Scientist: How does a small protein grip an exposed strand edge, where backbone groups need hydrogen bonds and greasy side chains sit among charges? Our target is a HAD hydrolase family protein from Acidobacteriota.

Target sequence: MEIQDGLIETAANIKLLALDCDGVLTDGRLYLGRNGEELKVFHVHDGYGIVKWKNAGLLSAVITARESPMVSSRAEELGIDHVVQNAKDKASELLNICRVEGIDASECAYVGDDNADLAAFEVAGLPIAVANAVPEVLAAASLVTSKSGGAGAVREVVEALLASRN

Starting minibinder: GERITDEELRRALDAGDFEIVRRSDDRPPAVLENGPLSVYVSASPDADAESIRDLLADLARRLRQ

Co-folded model of the target and the binder:
């Protein structure tokens, strides 16, 4: 992901990386049994990316419309600072995290793939679409990854944002 | 027990498709690996070992293609 010159200062000032789960941390496939979701599949490079972001002293969040104990477990293991599940309004949830952390929404990157993410795109300082995002999200994003969700897209974002700080 | 056991998970895995990198006995959920993929397996007491085995077999087939 190349960060164009007009966005380098914005990217260098990002303090919170907020992520959708399905279609961003995963490829969007659901592995369902009779009584609910039985598997969730993440990419190890995204996990390393999130840990690298945390080790740089920066904040991360997951904001998802679904609920899954597997998301909670993954987030805990990676040290994700905010986990919001069953989100009805992703913009309101992002703004709430900003209030809790004492940061401005202009200091947030939000990574999304589908129309529920568009509200968060309107408030985030740096809206980012994964390569597999729907056309409306691709059109609204400031940056688009070359990798798809669940296939290293989040690692790609982290590496680009950290590189902009140097 | 109330969740899929590590023995039931091991029986649900056929030869060599996934490596168990965290056992449910150590800390649920169990975590498997296939190449760059990290697979979290439900610890729900309602989860069915046969269903999980079928989903893992299907995932393994897709990854081989």
């Amino acid at each position: 992901m190349e960060i164009q010159d007009g966005l380098i200062e914005t990217a260098a000032n990002i303090k919170l990386l907020a992520l959708d789960c399905d279609g961003v941390l995963t490829d969007g496939r659901l592995y369902l049994g009779r009584n609910g979701e039985e598997l969730k599949v993440f990419h190890v490079h995204d996990g390393y990316g999130i840990v690298k972001w945390k080790n740089a002293g920066l904040l991360s969040a997951v904001i998802t419309a679904r609920e899954s104990p597997m998301v909670s477990s993954r987030a805990e293991e990676l040290g994700i600072d905010h986990v919001v599940q069953n989100a009805k309004d992703k913009a309101s949830e992002l703004l709430n995290i900003c209030r809790v952390e004492g940061i401005d929404a202009s200091e947030c990157a939000y990574v999304g793939d589908d129309n529920a993410d568009l509200a968060a795109f309107e408030v985030a300082g740096l809206p980012i679409a994964v390569a597999n995002a729907v056309p409306e999200v691709l059109a609204a994003a400031s940056l688009v990854t070359s990798k798809s969700g669940g296939a290293g897209a989040v690692r790609e974002v982290v590496e680009a944002l950290l590189a902009s700080r140097n | 027990g109330e969740r899929i056991t590590d023995e039931e998970l091991r029986r649900a895995l056929d030869a060599g498709d996934f490596e168990i990198v965290r056992r449910s006995d150590d800390r649920p959920p169990a975590v498997l690996e296939n190449g760059p993929l990290s697979v979290y397996v439900s610890a729900s007491p309602d989860a069915d070992a046969e269903s999980i085995r079928d989903l893992l077999a299907d995932l393994a087939r897709r990854l081989r293609q």

Colleague: The binder pairs its third strand with that edge and lays its second helix alongside. All structures and effects on binding here are computed, not measured.

Scientist: What does L55F do in that helix?

Colleague: It is expected to reduce affinity sharply. Binder Leu55 rests against target Tyr31, Glu38 and Leu39. The ring may fit poorly in this setting, but the mutant has no reliable modelled placement.

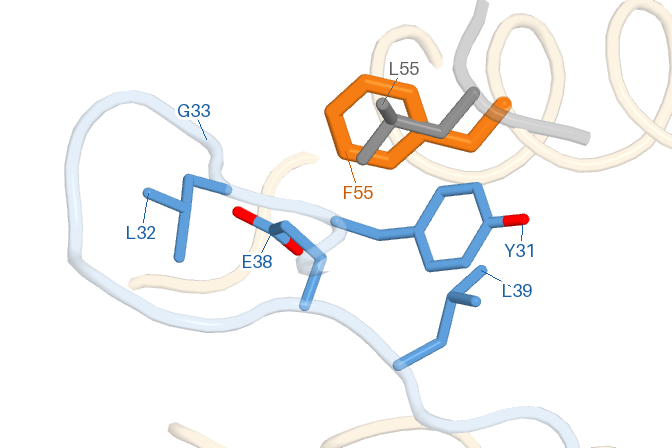
L55F near target Tyr31, Glu38 and Leu39, with the old side chain gray, the new orange and target residues blue. Each close-up shows one of several predicted models, with close polar atoms joined by dashes; some don't hold up in repeat predictions, and the text doesn't count them.

Scientist: And P36L/A47V/I52A/L59Y, across the loops and second helix?

Colleague: That is expected to reduce affinity greatly. Originally, binder Pro36 touches target His43 and binder Ile52 touches target Glu38, while the other two barely reach the target. The new arrangement is uncertain, and no single mutation can be blamed.

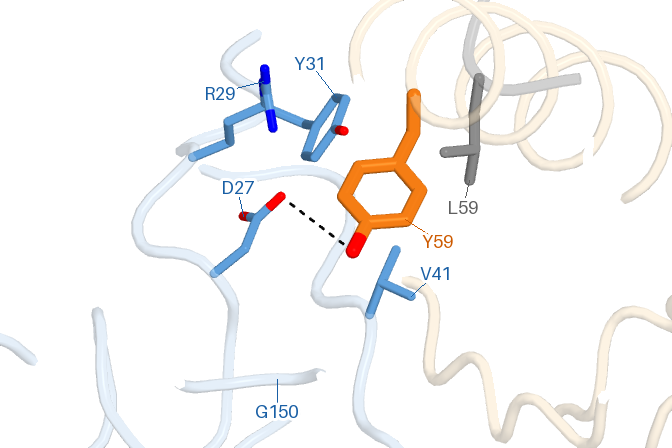
L59Y beside target Arg29, Tyr31 and Val41.

Scientist: What about Y40S, on the pairing strand?

Colleague: It is expected to reduce affinity markedly. Binder Tyr40 lies against target Phe42, Met70, Ser73, Arg74 and Glu77, hydrogen-bonding to the last. Serine keeps the backbone bond to target Lys40, but its packing reaches only Phe42 and Met70. Binder Arg22 also loses its salt bridge to target Glu77. Nothing appears to compensate.

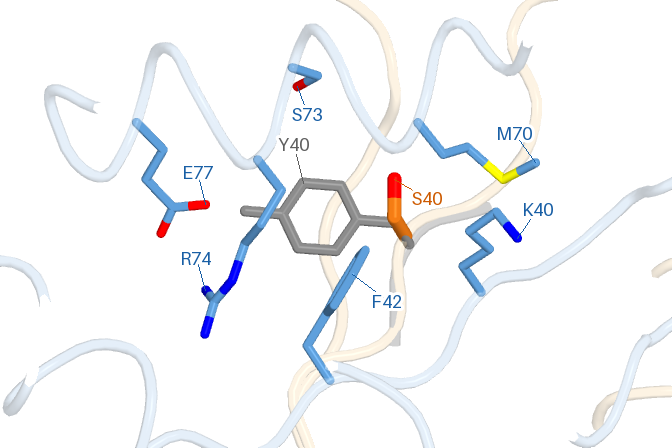
Y40S amid target Phe42, Met70 and Glu77.

Scientist: Suppose the strands take R22Y/S38F/Y40D/V41F?

Colleague: This set is expected to reduce affinity severely. It removes both binder side chains that make polar bonds to target Glu77 and introduces an aspartate nearby. Repulsion is plausible, though there is no trustworthy complex to show it.

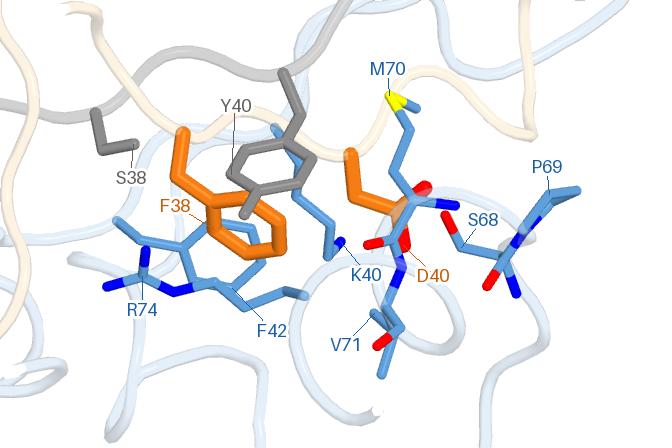
Y40D and S38F overlaid on the earlier pose, near target Phe42, Met70 and Arg74.

Scientist: How does V41M fare on the third strand?

Colleague: It is expected to reduce affinity substantially. Binder Val41 meets target Leu39. Beta-branched valine generally suits strands, and flexible methionine may support this one less well, but its contacts remain unresolved.

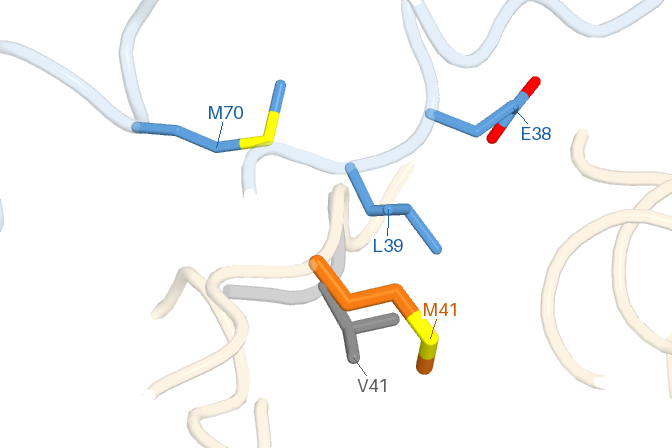
V41M near target Glu38, Leu39 and Met70.

Scientist: And S51H, in the second helix?

Colleague: The mutation is expected to reduce affinity sharply. Binder Ser51 only grazes target Gly33 and Glu38, whereas histidine hydrogen-bonds to target Glu38 and the Leu32 backbone. However, binder Arg22 loses its salt bridge, and binder Tyr40 and Leu55 lose some packing. Those losses may outweigh the new bonds.

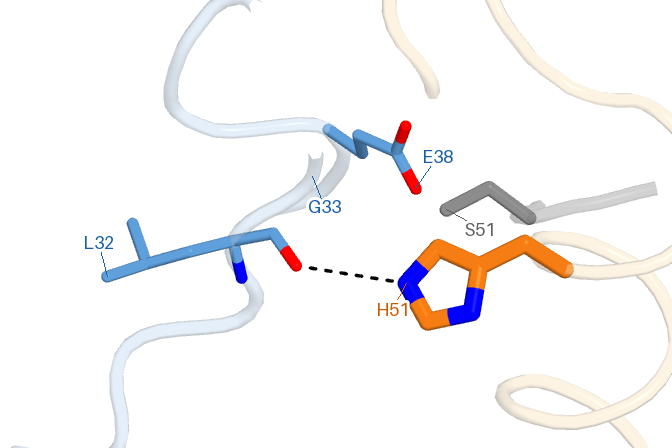
S51H beside target Leu32, Gly33 and Glu38.

Scientist: What does Y40I give?

Colleague: It is expected to reduce affinity greatly. Isoleucine suits a strand but lacks tyrosine's reach and its hydroxyl for target Glu77. That explanation is tentative, since the binder cannot be placed confidently.

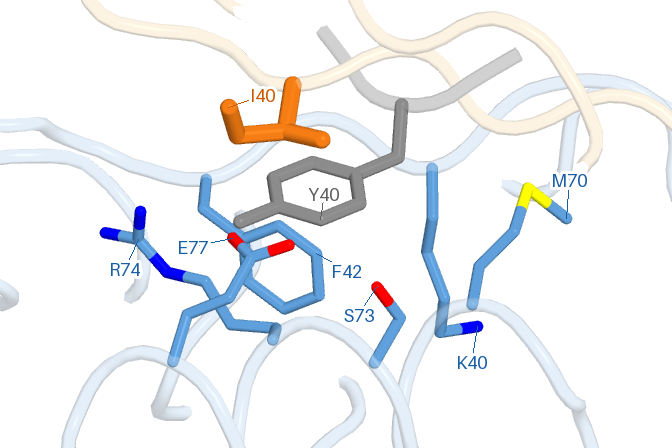
Y40I superimposed on the earlier pose, near target Phe42, Met70 and Glu77.

Scientist: And Y40L?

Colleague: Leucine, too, is expected to reduce affinity heavily, with no dependable structure. Hydrophobicity alone apparently cannot replace tyrosine's contacts with the target helix.

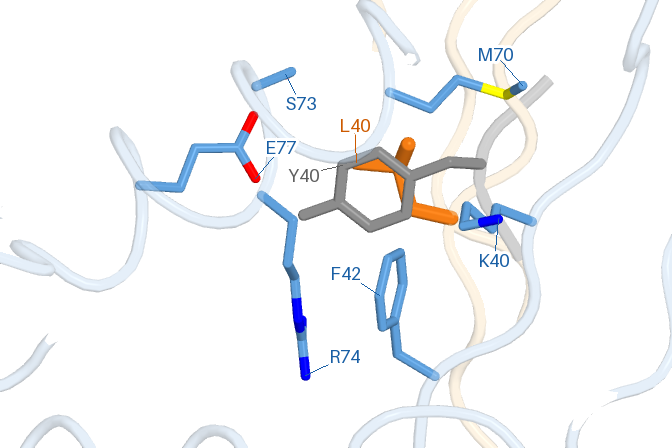
Y40L laid onto the earlier pose, near target Phe42, Ser73 and Arg74.

Scientist: What happens with R22H, on the first strand?

Colleague: It is expected to reduce affinity considerably. Binder Arg22 hydrogen-bonds to target Ser73 and pairs with Glu77. Histidine holds no lasting contact, probably because it is shorter and mostly neutral. The starting design remains the incumbent.

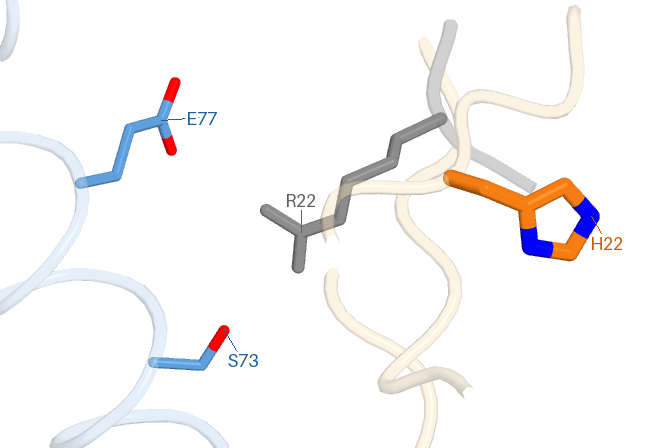
R22H with target Ser73 and Glu77.

Scientist: And E33Q, on the second strand?

Colleague: It is expected to enhance affinity, and it joins the incumbent. Either side chain merely brushes target Val44, although binder Leu37 gains packing against target His43. Removing a charge near a hydrophobic residue may help, but the direct contacts don't explain the gain.

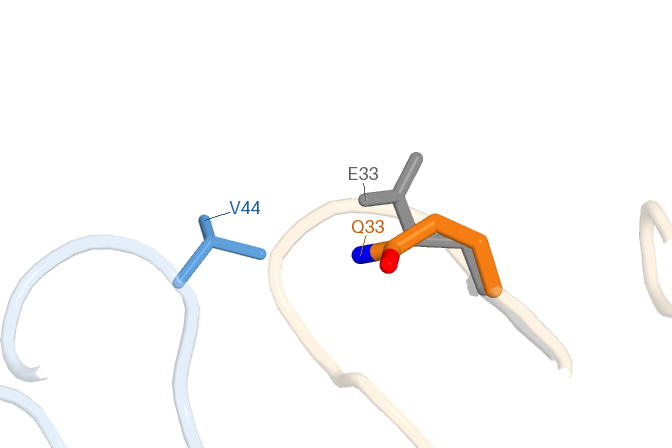
E33Q beside target Val44.

Scientist: On that background, what about P36L/L37V/Y40L/D46A, in and around the third strand?

Colleague: Together they are expected to reduce affinity. The backbone bonds persist, and binder Leu40 keeps tyrosine's packing but not its bond to target Glu77. The binder's shortened Val37 and Ala46 lose packing against target His43 and Asn35, respectively. Other contacts shift too, so the cause isn't isolated.

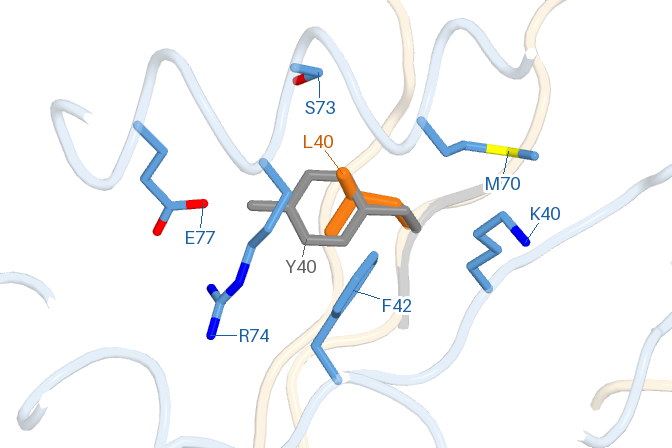
Y40L among target Phe42, Met70, Arg74 and Glu77.

Scientist: How about S38R/Y40V/S42V/A47K, along that strand and the following loop?

Colleague: That combination is expected to reduce affinity steeply. In the incumbent, binder residues 38, 40 and 42 pair with the backbones of target Phe42, Lys40 and Glu38. Replacing all three side chains might disturb that pairing, but the model is too uncertain to tell.

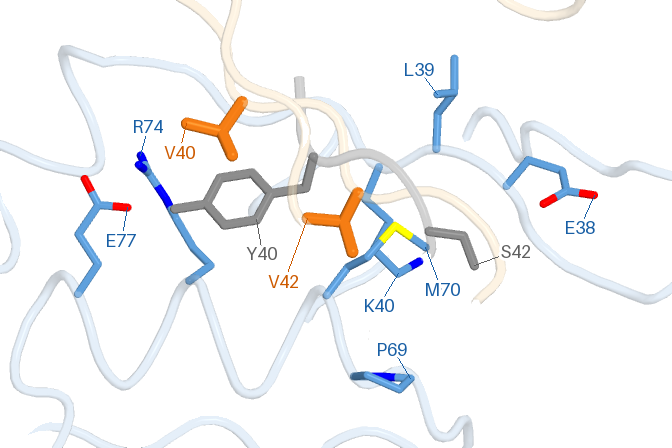
Y40V and S42V overlaid on the earlier pose, near target Glu38, Lys40 and Met70.

Scientist: What does Y40S do with E33Q present?

Colleague: Again it is expected to reduce affinity greatly. Serine keeps the backbone bond to target Lys40 but packs only against Met70, suggesting another uncompensated loss of surface.

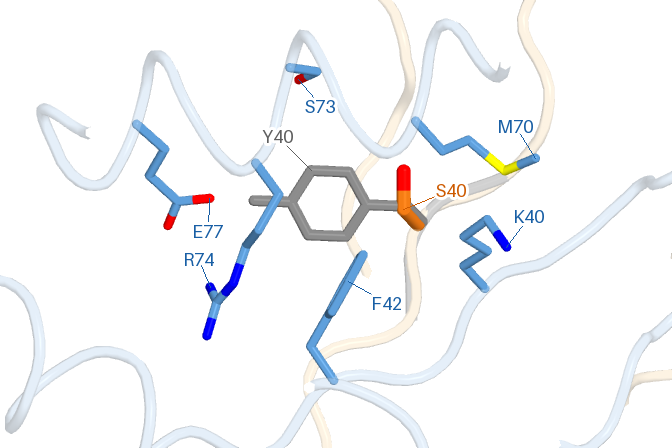
Y40S near target Lys40, Phe42 and Met70.

Scientist: And P36S/S38E/Y40W/L55Y, spanning loop, strand and helix?

Colleague: These are expected to reduce affinity severely. Larger rings replace the binder side chains facing target Met70 and Tyr31, so crowding is possible. Without a credible placement, the result stays unexplained.

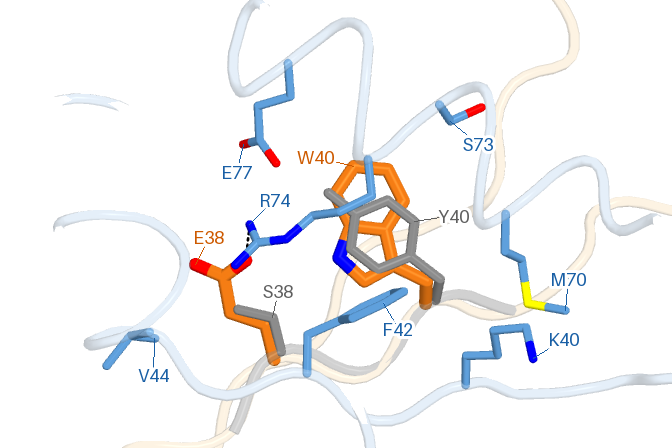
Y40W and S38E near target Phe42, Met70 and Arg74.

Scientist: What about L55F on this incumbent?

Colleague: It is expected to reduce affinity markedly. The ring keeps contact with target Tyr31 and Glu38 but trades Leu39 for Leu32. Binder Val41 also loses target Leu39, and binder Leu37 loses target His43. Accommodating the ring here seems to cost packing along the strand.

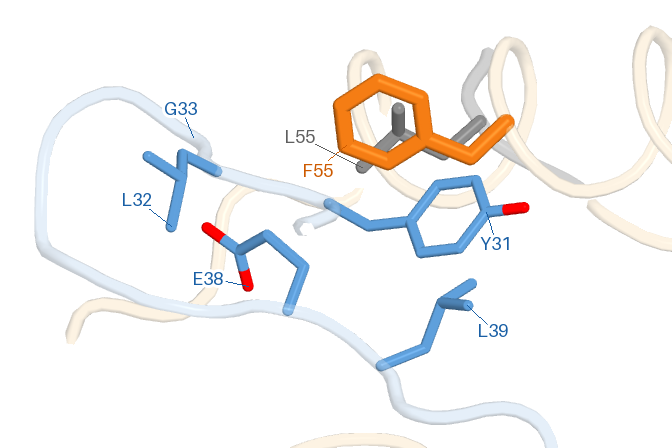
L55F among target Tyr31, Leu32, Glu38 and Leu39.

Scientist: And a trial of D26G/P29A/Y40S/L55F, with the first two on the second strand?

Colleague: It is expected to enhance affinity, and all four mutations are carried forward. The binder shifts on the target. Its residue 26 has no steady contact before or after, and its Ala29 gives up proline's packing against target Met70 and Ser73. Binder Ser40 retains the backbone bond and touches target Phe42 and Met70, while binder Phe55 spreads across target Tyr31, Leu32, Gly33, Glu37 and Leu39.

The binder's first helix also engages: Asp6 forms a salt bridge with target Arg29, and Leu9 meets target Tyr31. Some contacts go, including binder Arg22's bond to target Ser73. Perhaps the second-strand changes permit a pose that suits serine and phenylalanine, but no trial isolates that effect.

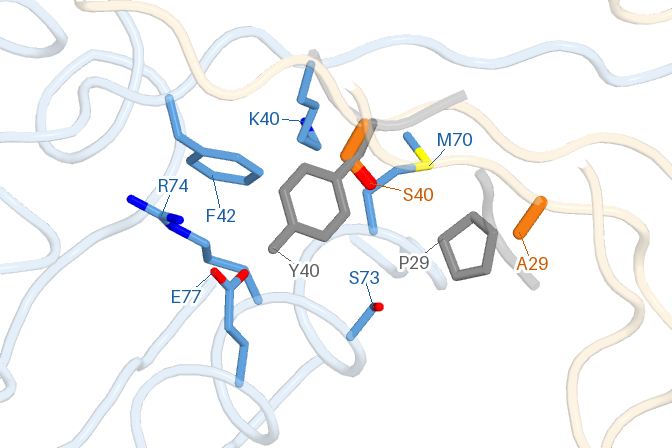
Y40S and P29A near target Phe42, Met70 and Ser73.

Scientist: Which design comes out best overall?

Colleague: The one carrying D26G/P29A/E33Q/Y40S/L55F. These mutations are expected to enhance affinity greatly over the start, and the interface is modelled confidently.

Final sequence: GERITDEELRRALDAGDFEIVRRSDGRPAAVLQNGPLSVSVSASPDADAESIRDFLADLARRLRQ

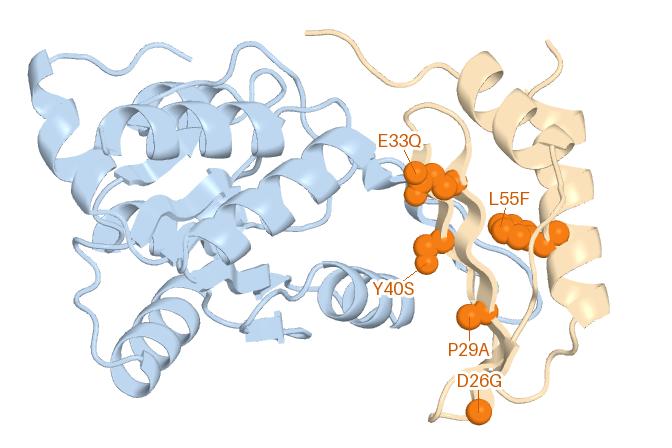
The final complex, with the target pale blue, the binder pale orange and side chains that differ from the start as orange spheres.

Scientist: So what does this target want from a binder?

Colleague: The predictions favor backbone pairing from binder positions 36, 38, 40 and 42 to target Val44, Phe42, Lys40 and Glu38. Between them, aliphatic binder Leu37, Val39 and Val41 cover target Val41 and Leu39. Neutral glutamine is preferred to glutamate at binder position 33.

The remaining preferences depend on the pose. The original favors binder Arg22 and Tyr40 facing target Glu77, with leucine at binder position 55. The shifted, best-predicted design uses small Ser40 and aromatic Phe55, with acidic Asp6 facing target Arg29 and hydrophobic Leu9 and Leu59 against target Tyr31.

The predictions argue against methionine at binder position 41, histidine at 22 or 51, and making Y40S or L55F alone. A mutation that is costly by itself can still belong to a favored combination.